The target is a DUF2808 domain-containing protein from Geminocystaceae.

Target sequence: MKKFILTGLVSGMILSSLSPNILAANVHSGSHPSASQIQNATHHFSYDVIGKFPLESLIIQLPQGLTINDVEIVMSNGNKINSQTSISDNKAIVNLGENIKPNTRIYISLRGVKTNGKPHTWQYRLSGKFAGINQEIPLGLTQVRTYY

Starting binder sequence: SEKFDERKRILEENYKGYIIDAYSSQNDDGDLLVYWIFRTKDGKKIKITYNLYEDTYTVEELQ

Predicted structure:
């Protein structure tokens, strides 16, 4: 046997390709693409908080050629979540004033979006930090397309 | 977190590759699943599904 069994450490190999587990998409693009020439646009998307621990912070990797002024987080019930946002050239770090429990959809608005004004597909990569987990957990990718 | 990083590093070493994509979802039990897509030196794509709570993983070669 030339293939090795990937056990990953002492935990043993678990192969579950026939598992009944259902994998759900949890980062969703917004429904309203903005016009490329509008300065100070708002880009929207949402995230369904998954897993067993509350979400403490959200990290949004910004695409090249795009800047934002702020990030606003609203829960599915319409309540705005207090947050502290730190924005650099390539990412926004959003520290949530309250932890967001699993099975909660949050709506994310990136405000004050500036681009070169040309049509483009803007990709945002999301990561999160959860209570009790020290690592940034990759959440997924979403896109906002802008048109003339 | 230490196990998460260690698993990732060992998988990178075992497959002689690097991560080209990563995302998450959950299973029916509410477990957080992390997906890593590696590209190996010989050009293959390997998908690793890691269950954060069970500290288990599965391996799938992509076309």
């Amino acid at each position: 046997m030339k293939k090795f069994i990937l056990t990953g450490l002492v935990s043993g190999m678990i192969l579950s390709s026939l598992s009944p587990n259902i994998l759900a998409a949890n980062v969703h693009s917004g429904s309203h693409p903005s016009a490329s020439q509008i300065q100070n646009a708002t880009h929207h998307f949402s995230y369904d908080v998954i897993g067993k621990f509350p979400l403490e912070s959200l990290i949004i990797q910004l695409p090249q050629g795009l800047t934002i002024n702020d990030v606003e987080i609203v829960m599915s019930n319409g309540n705005k979540i207090n947050s502290q946002t730190s924005i650099s050239d390539n990412k926004a770090i959003v520290n949530l004033g309250e932890n967001i429990k699993p099975n909660t959809r949050i709506y994310i608005s990136l405000r004050g979006v500036k681009t070169n004004g040309k049509p483009h597909t803007w990709q945002y990569r999301l990561s999160g930090k959860f209570a009790g987990i020290n690592q940034e957990i990759p959440l997924g990718l979403t896109q906002v397309r802008t048109y003339y | 977190s230490e196990k998460f990083d260690e698993r990732k590093r060992i998988l990178e070493e075992n497959y002689k590759g690097y991560i080209i994509d990563a995302y998450s979802s959950q299973n029916d039990d509410g477990d957080l699943l992390v997906y890593w897509i590696f590209r190996t030196k010989d050009g293959k794509k390997i998908k690793i599904t890691y269950n954060l709570y069970e500290d288990t993983y599965t391996v799938e070669e992509l076309q």

All structures and outcomes below are model predictions, and none has been checked by experiment.

## Variant 1

Under Y15F, S25G and D29E, the interface is predicted to become neither stronger nor weaker. The replaced residues only graze target Leu6, Asn26, Ile50 and Lys52, and their successors make no firmer contact. The binder shifts, and its Ser24 loses a backbone hydrogen bond to target Asn26 without evident cost. The starting design remains the parent.

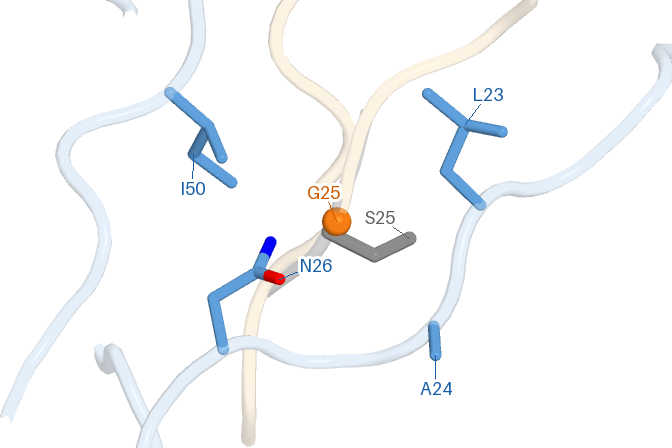
S25G near target Leu23, Ala24, Asn26 and Ile50, with the old side chain gray, the new one orange and target residues blue. Here and below, any dashes link polar atoms that lie close in one sampled model; the text follows the consensus of the predictions, so the two can differ.

## Variant 2

The F4T, Q26L and L33Y mutations severely compromise predicted affinity, and no reliable binding mode emerges. In the parent, helix residue Phe4 rests against target Gln135, while Gln26 in the first strand lies on target Ile50 and hydrogen-bonds to the Gly51 backbone. Leu33 makes no lasting contact. Threonine offers less surface than phenylalanine and leucine lacks glutamine's amide, so either could contribute. The parent is kept.

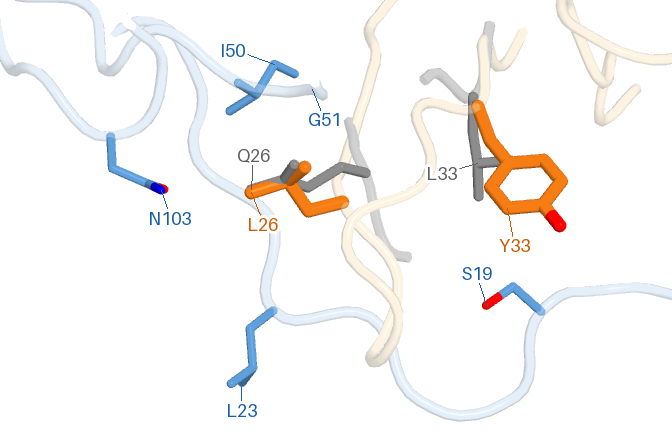
Q26L and L33Y with target Leu23, Ile50, Gly51 and Asn103.

## Variant 3

With I10Y and F38L, modelled binding weakens. Helix position 10 stays off the target, and Leu38 in the second strand only brushes target Val10. As the binder moves, its Tyr23 meets target Ala24 and its Ser24 loses the bond to target Asn26. Variant 1 tolerates that same loss, so the contacts leave the decline unexplained. Neither mutation is retained.

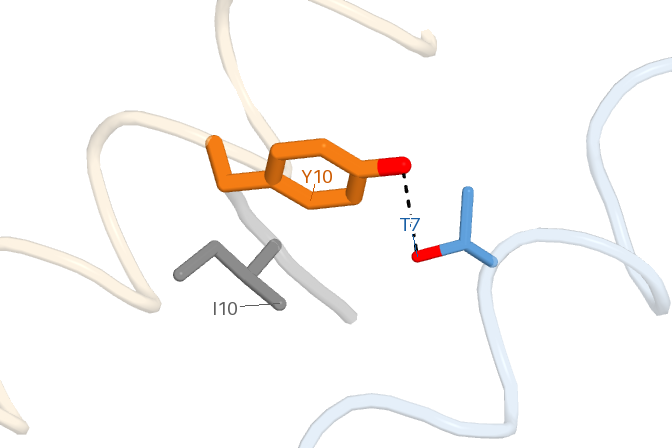
I10Y near target Thr7, with the parent superimposed on the variant's pose.

## Variant 4

Under N27F and Y57A, the interface is expected to become much weaker, and the binder cannot be placed with confidence. Binder Asn27 has no stable contact, but Tyr57 in the fourth strand lies against target Leu6 and hydrogen-bonds to its backbone. Alanine lacks both ring and hydroxyl, a plausible cause, although N27F may contribute. Both are discarded.

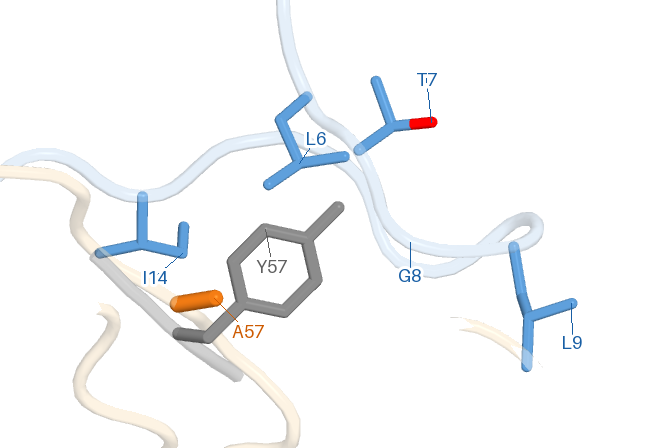
Y57A near target Leu6, Thr7 and Gly8, with the variant superimposed on the parent's pose.

## Variant 5

The L32F and Y57R mutations sharply reduce predicted affinity, again leaving no dependable pose. Binder Leu32, in the second strand, normally contacts target Ile50 and Ile137, where a rigid ring may fit poorly. Arginine at 57 replaces the aromatic partner of target Leu6 with a flexible, charged one. The effects cannot be separated, and the parent stands.

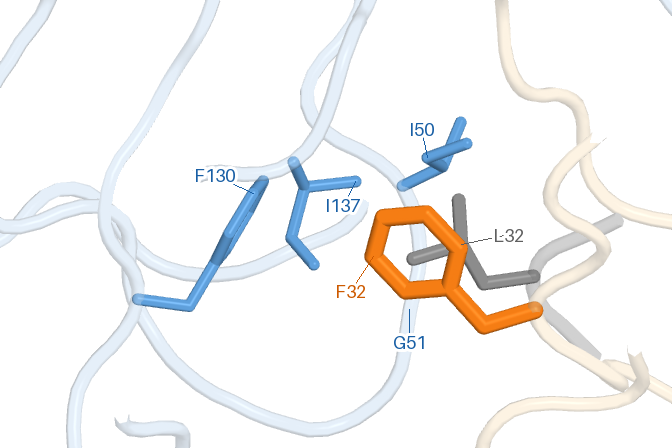
L32F among target Ile50, Gly51, Phe130 and Ile137.

## Variant 6

With F4Y, L11F and N14K, all in the helix, predicted binding improves. Tyr4 keeps phenylalanine's contact with target Gln135 and, in a shifted pose, also reaches target Ile137. A ring with a polar tip may suit this partly polar, partly hydrophobic surface. Binder positions 11 and 14 stay off the target, but indirect contributions cannot be excluded. This variant becomes the parent.

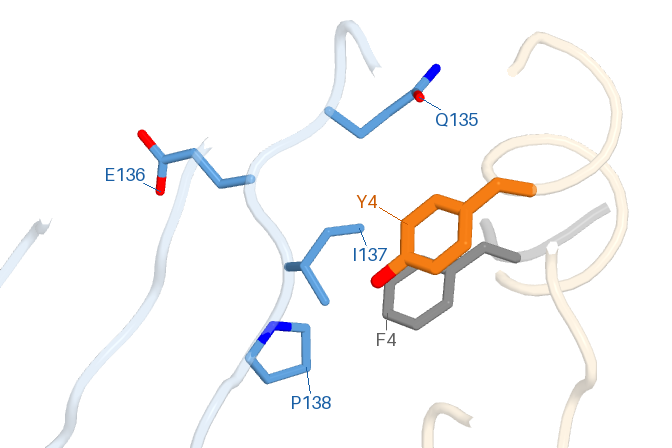
F4Y beside target Gln135, Glu136, Ile137 and Pro138.

## Variant 7

Under D5E and S25T, the computed interface becomes weaker. In the helix, the longer Glu5 still touches target Gln135 but lacks the hydrogen bond that Asp5 makes to it. Thr25, in the first strand, gains contact with target Leu23 and hydrogen bonds to the Leu23 and Ala24 backbone. The pose changes, and these additions bring no net benefit, so the parent is unchanged.

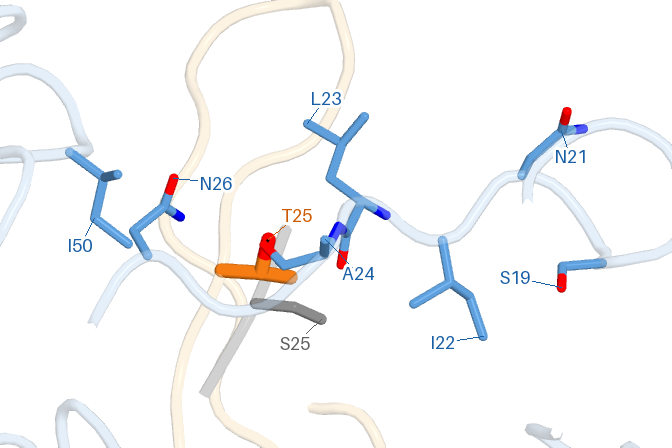
S25T near target Leu23, Ala24, Asn26 and Ile50.

## Variant 8

The D31M and E54Y mutations greatly compromise expected affinity. Binder Asp31, in the second strand, forms a salt bridge with target Lys52 that uncharged methionine cannot replace. Loop position 54 makes no sustained contact either way. The binder moves, bringing its Ser25 onto target Ala24 and its Tyr4 away from target Ile137. The lost charge pair is a likely contributor, and both mutations are dropped.

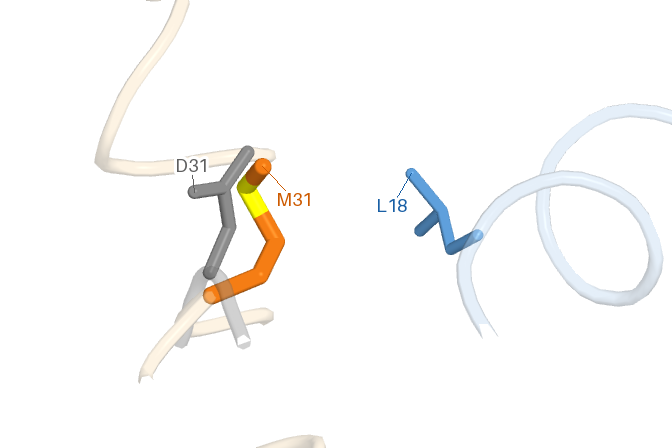
D31M near target Leu18, with the parent superimposed on the variant's pose.

## Variant 9

With S24V and T56A, modelled binding weakens greatly. Binder Ser24 ties the first strand to target Pro138 and Leu139 through backbone hydrogen bonds, with a side-chain bond to the Pro138 backbone as well. Val24 loses these and instead leans on target Ile50 and Leu139, while binder Leu32 slides from target Ile137 to Gly51. Binder position 56 stays out of contact, so disrupted strand pairing is the likelier cause. The parent is kept.

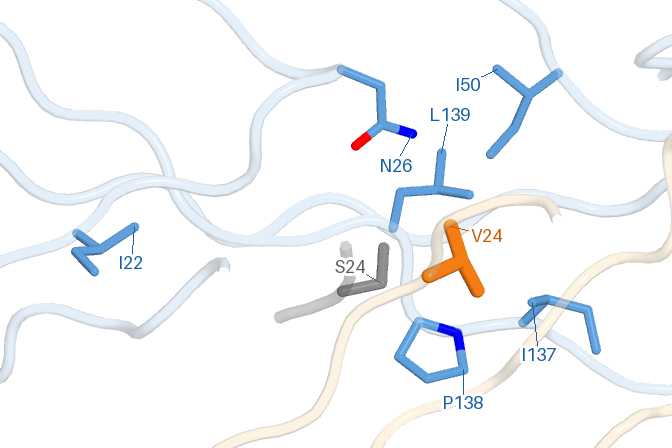
S24V with target Asn26, Ile50, Pro138 and Leu139.

## Variant 10

Under S25F, V59Y and E60V, the interface is predicted to become far weaker. Phe25 contacts target Ile22, and Tyr59 in the fourth strand contacts target Leu6 and Gly8, whereas the parent's residues have little or no contact. Binder position 60 remains free. The rings may displace the binder, which does shift, but the new contacts do not themselves explain the result. None is retained.

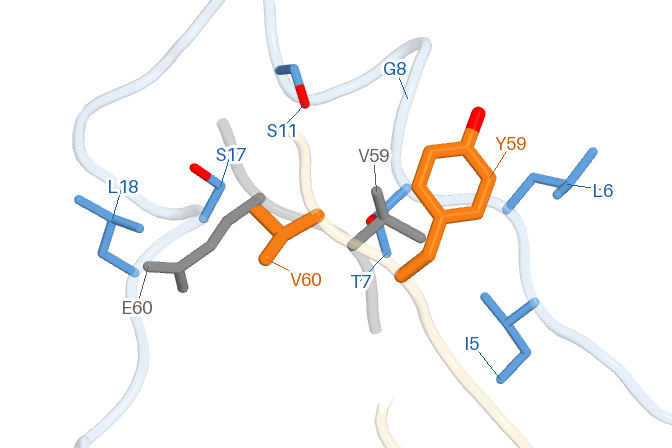
V59Y and E60V near target Leu6, Thr7, Gly8 and Leu18.

## Variant 11

The Y4Q, I20W and Y23V mutations cut predicted affinity steeply and yield no trustworthy pose. Glutamine removes the binder ring that covers target Gln135 and Ile137. In the first strand, Ile20 has no regular contact and Tyr23 only skims target Pro138, Leu139 and Gly140. Losing the ring at position 4 echoes variant 2, though other mutations accompany it both times. The parent stands.

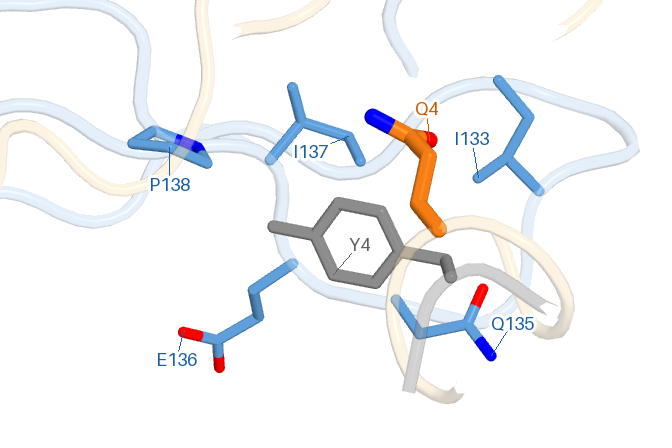
Y4Q beside target Gln135, Ile137 and Pro138, with the variant superimposed on the parent's pose.

## Variant 12

With V34A and E54D, computed binding weakens. Binder Val34, in the second strand, sits against target Pro138, and the shorter alanine loses this hydrophobic contact. The binder shifts and its Tyr4 leaves target Ile137. Since binder position 54 remains off the target, the lost packing is the more probable explanation. Neither mutation is kept.

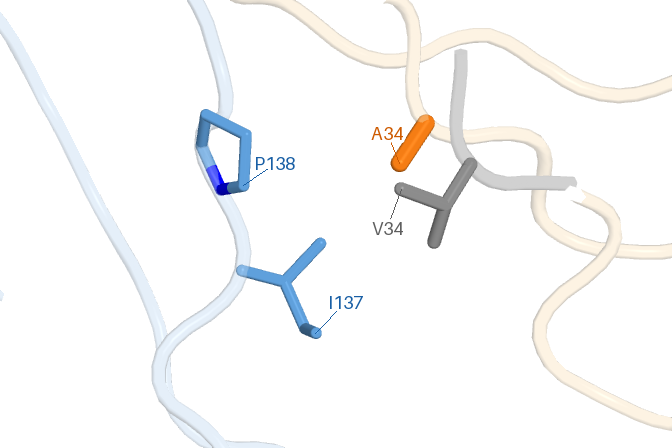
V34A facing target Ile137 and Pro138.

## Variant 13

Under I10Y and D28E, the modelled interface becomes stronger. Neither helix position 10 nor loop position 28 holds a target contact before or after, so although the pose shifts, contacts do not explain the gain. I10Y also appears in the weaker variant 3, suggesting that the accompanying mutations or the parent matter. This variant becomes the parent.

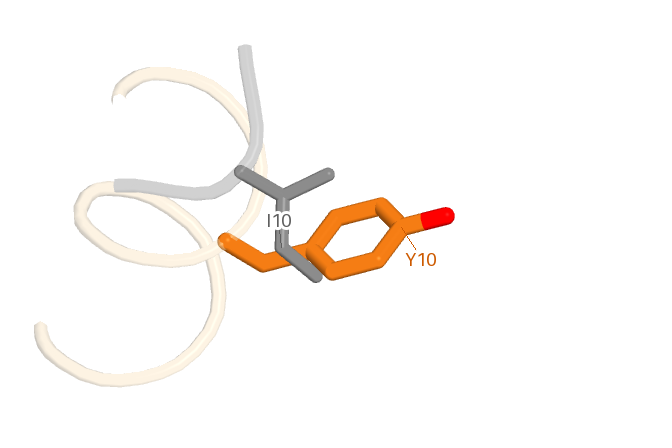
I10Y, with no target residue near enough to be shown.

## Variant 14

The Y4W, Y35F and E60R mutations compromise predicted affinity. Trp4 keeps the contacts with target Gln135 and Ile137 and adds Pro138. Binder position 35 stays off the target, and Arg60 only grazes target Ile14. Meanwhile, binder Asp5 and Leu32 lose their packing against target Gln135 and Phe130, respectively. The larger ring may cause this rearrangement, but it is not tested alone. The parent is kept.

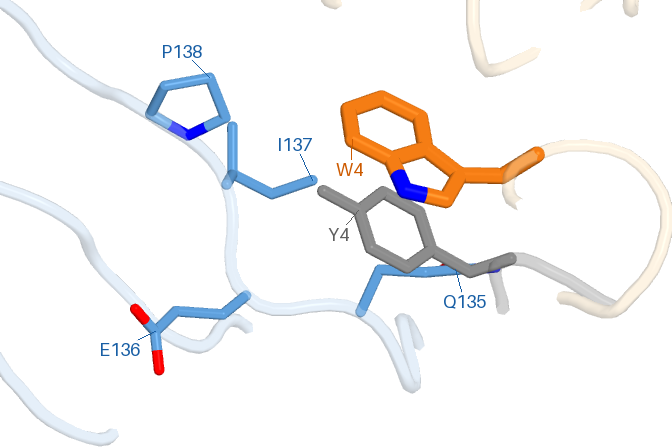
Y4W beside target Gln135, Ile137 and Pro138.

## Variant 15

With E2I and S25V, expected binding holds roughly steady. Near the binder's N terminus, Ile2 gains a hydrophobic contact with target Ile133, whereas Glu2 only brushes target Gln135. Val25, like serine, stays marginal to the interface. Binder Asp5 loses its hold on target Gln135 and binder Leu32 leaves target Ile137, so gains and losses may cancel. The parent is unchanged.

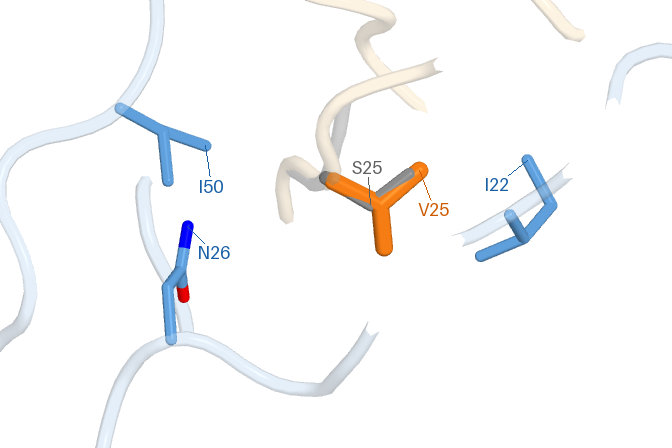
S25V near target Ile22, Asn26 and Ile50, with the parent superimposed on the variant's pose.

## Variant 16

Under R7Y and Y23W, the interface is predicted to become stronger. Helix position 7 makes no persistent contact, and Trp23, like tyrosine, only skims target Pro138, Leu139 and Gly140. In the adjusted pose, binder Leu32 exchanges target Ile137 for Gly51, and binder Asp5 releases target Gln135. These changes give no clear reason for the gain. Both mutations are carried forward.

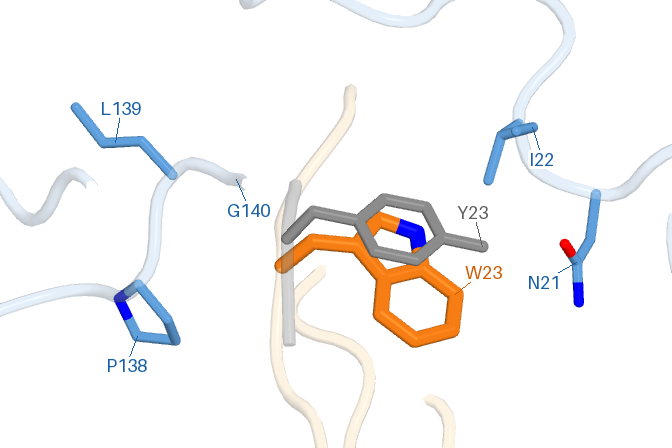
Y23W alongside target Pro138, Leu139 and Gly140.

## Design preferences

Variant 16 is the best design overall, with a confidently modelled interface and far better predicted binding than the starting design. It carries F4Y, R7Y, I10Y, L11F, N14K, Y23W and D28E.

Final binder sequence: SEKYDEYKRYFEEKYKGYIIDAWSSQNEDGDLLVYWIFRTKDGKKIKITYNLYEDTYTVEELQ

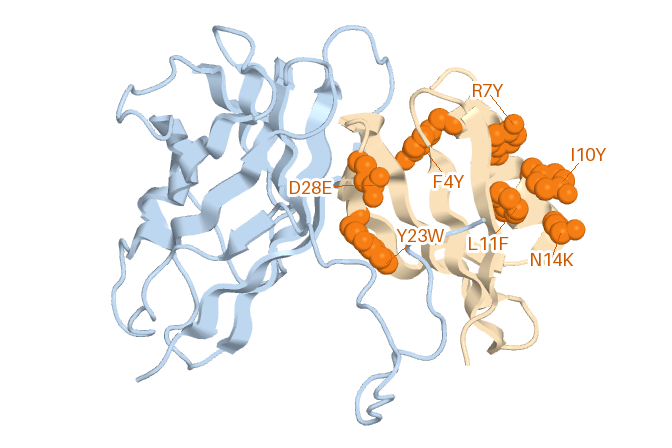
The whole final complex, with the target pale blue, the binder pale orange and side chains that differ from the start as orange spheres.

No mutation is tested alone, so these preferences are inferences. The predictions favor a binder strand paired with target Pro138 and Leu139, with a small, hydrogen-bonding serine at position 24. Around it, they favor hydrophobic binder residues: Ala22 and Val34 on target Pro138, Leu32 on target Ile50, Gly51 and Phe130, and Leu52 on target Ile133 and Ile137. Binder position 4 appears to need an aromatic ring over target Gln135 and Ile137, preferably tyrosine.

The favored polar contacts are salt bridges from binder Asp21 and Asp31 to target Arg125 and Lys52, respectively, and hydrogen bonds from binder Gln26 and Tyr53 to the target backbone at Gly51 and Lys52. Of these binder residues, Asp21, Ala22, Leu52 and Tyr53 are never varied.

The predictions argue against replacing binder Ser24 or Gln26 with hydrophobic residues, neutralizing Asp31, shortening Val34, enlarging Leu32 or removing the ring at position 4. Replacing Tyr57 also looks risky, although it is not among the final design's main contacts. Extra contacts alone are not enough, and most retained mutations lie at positions with little or no direct contact with the target.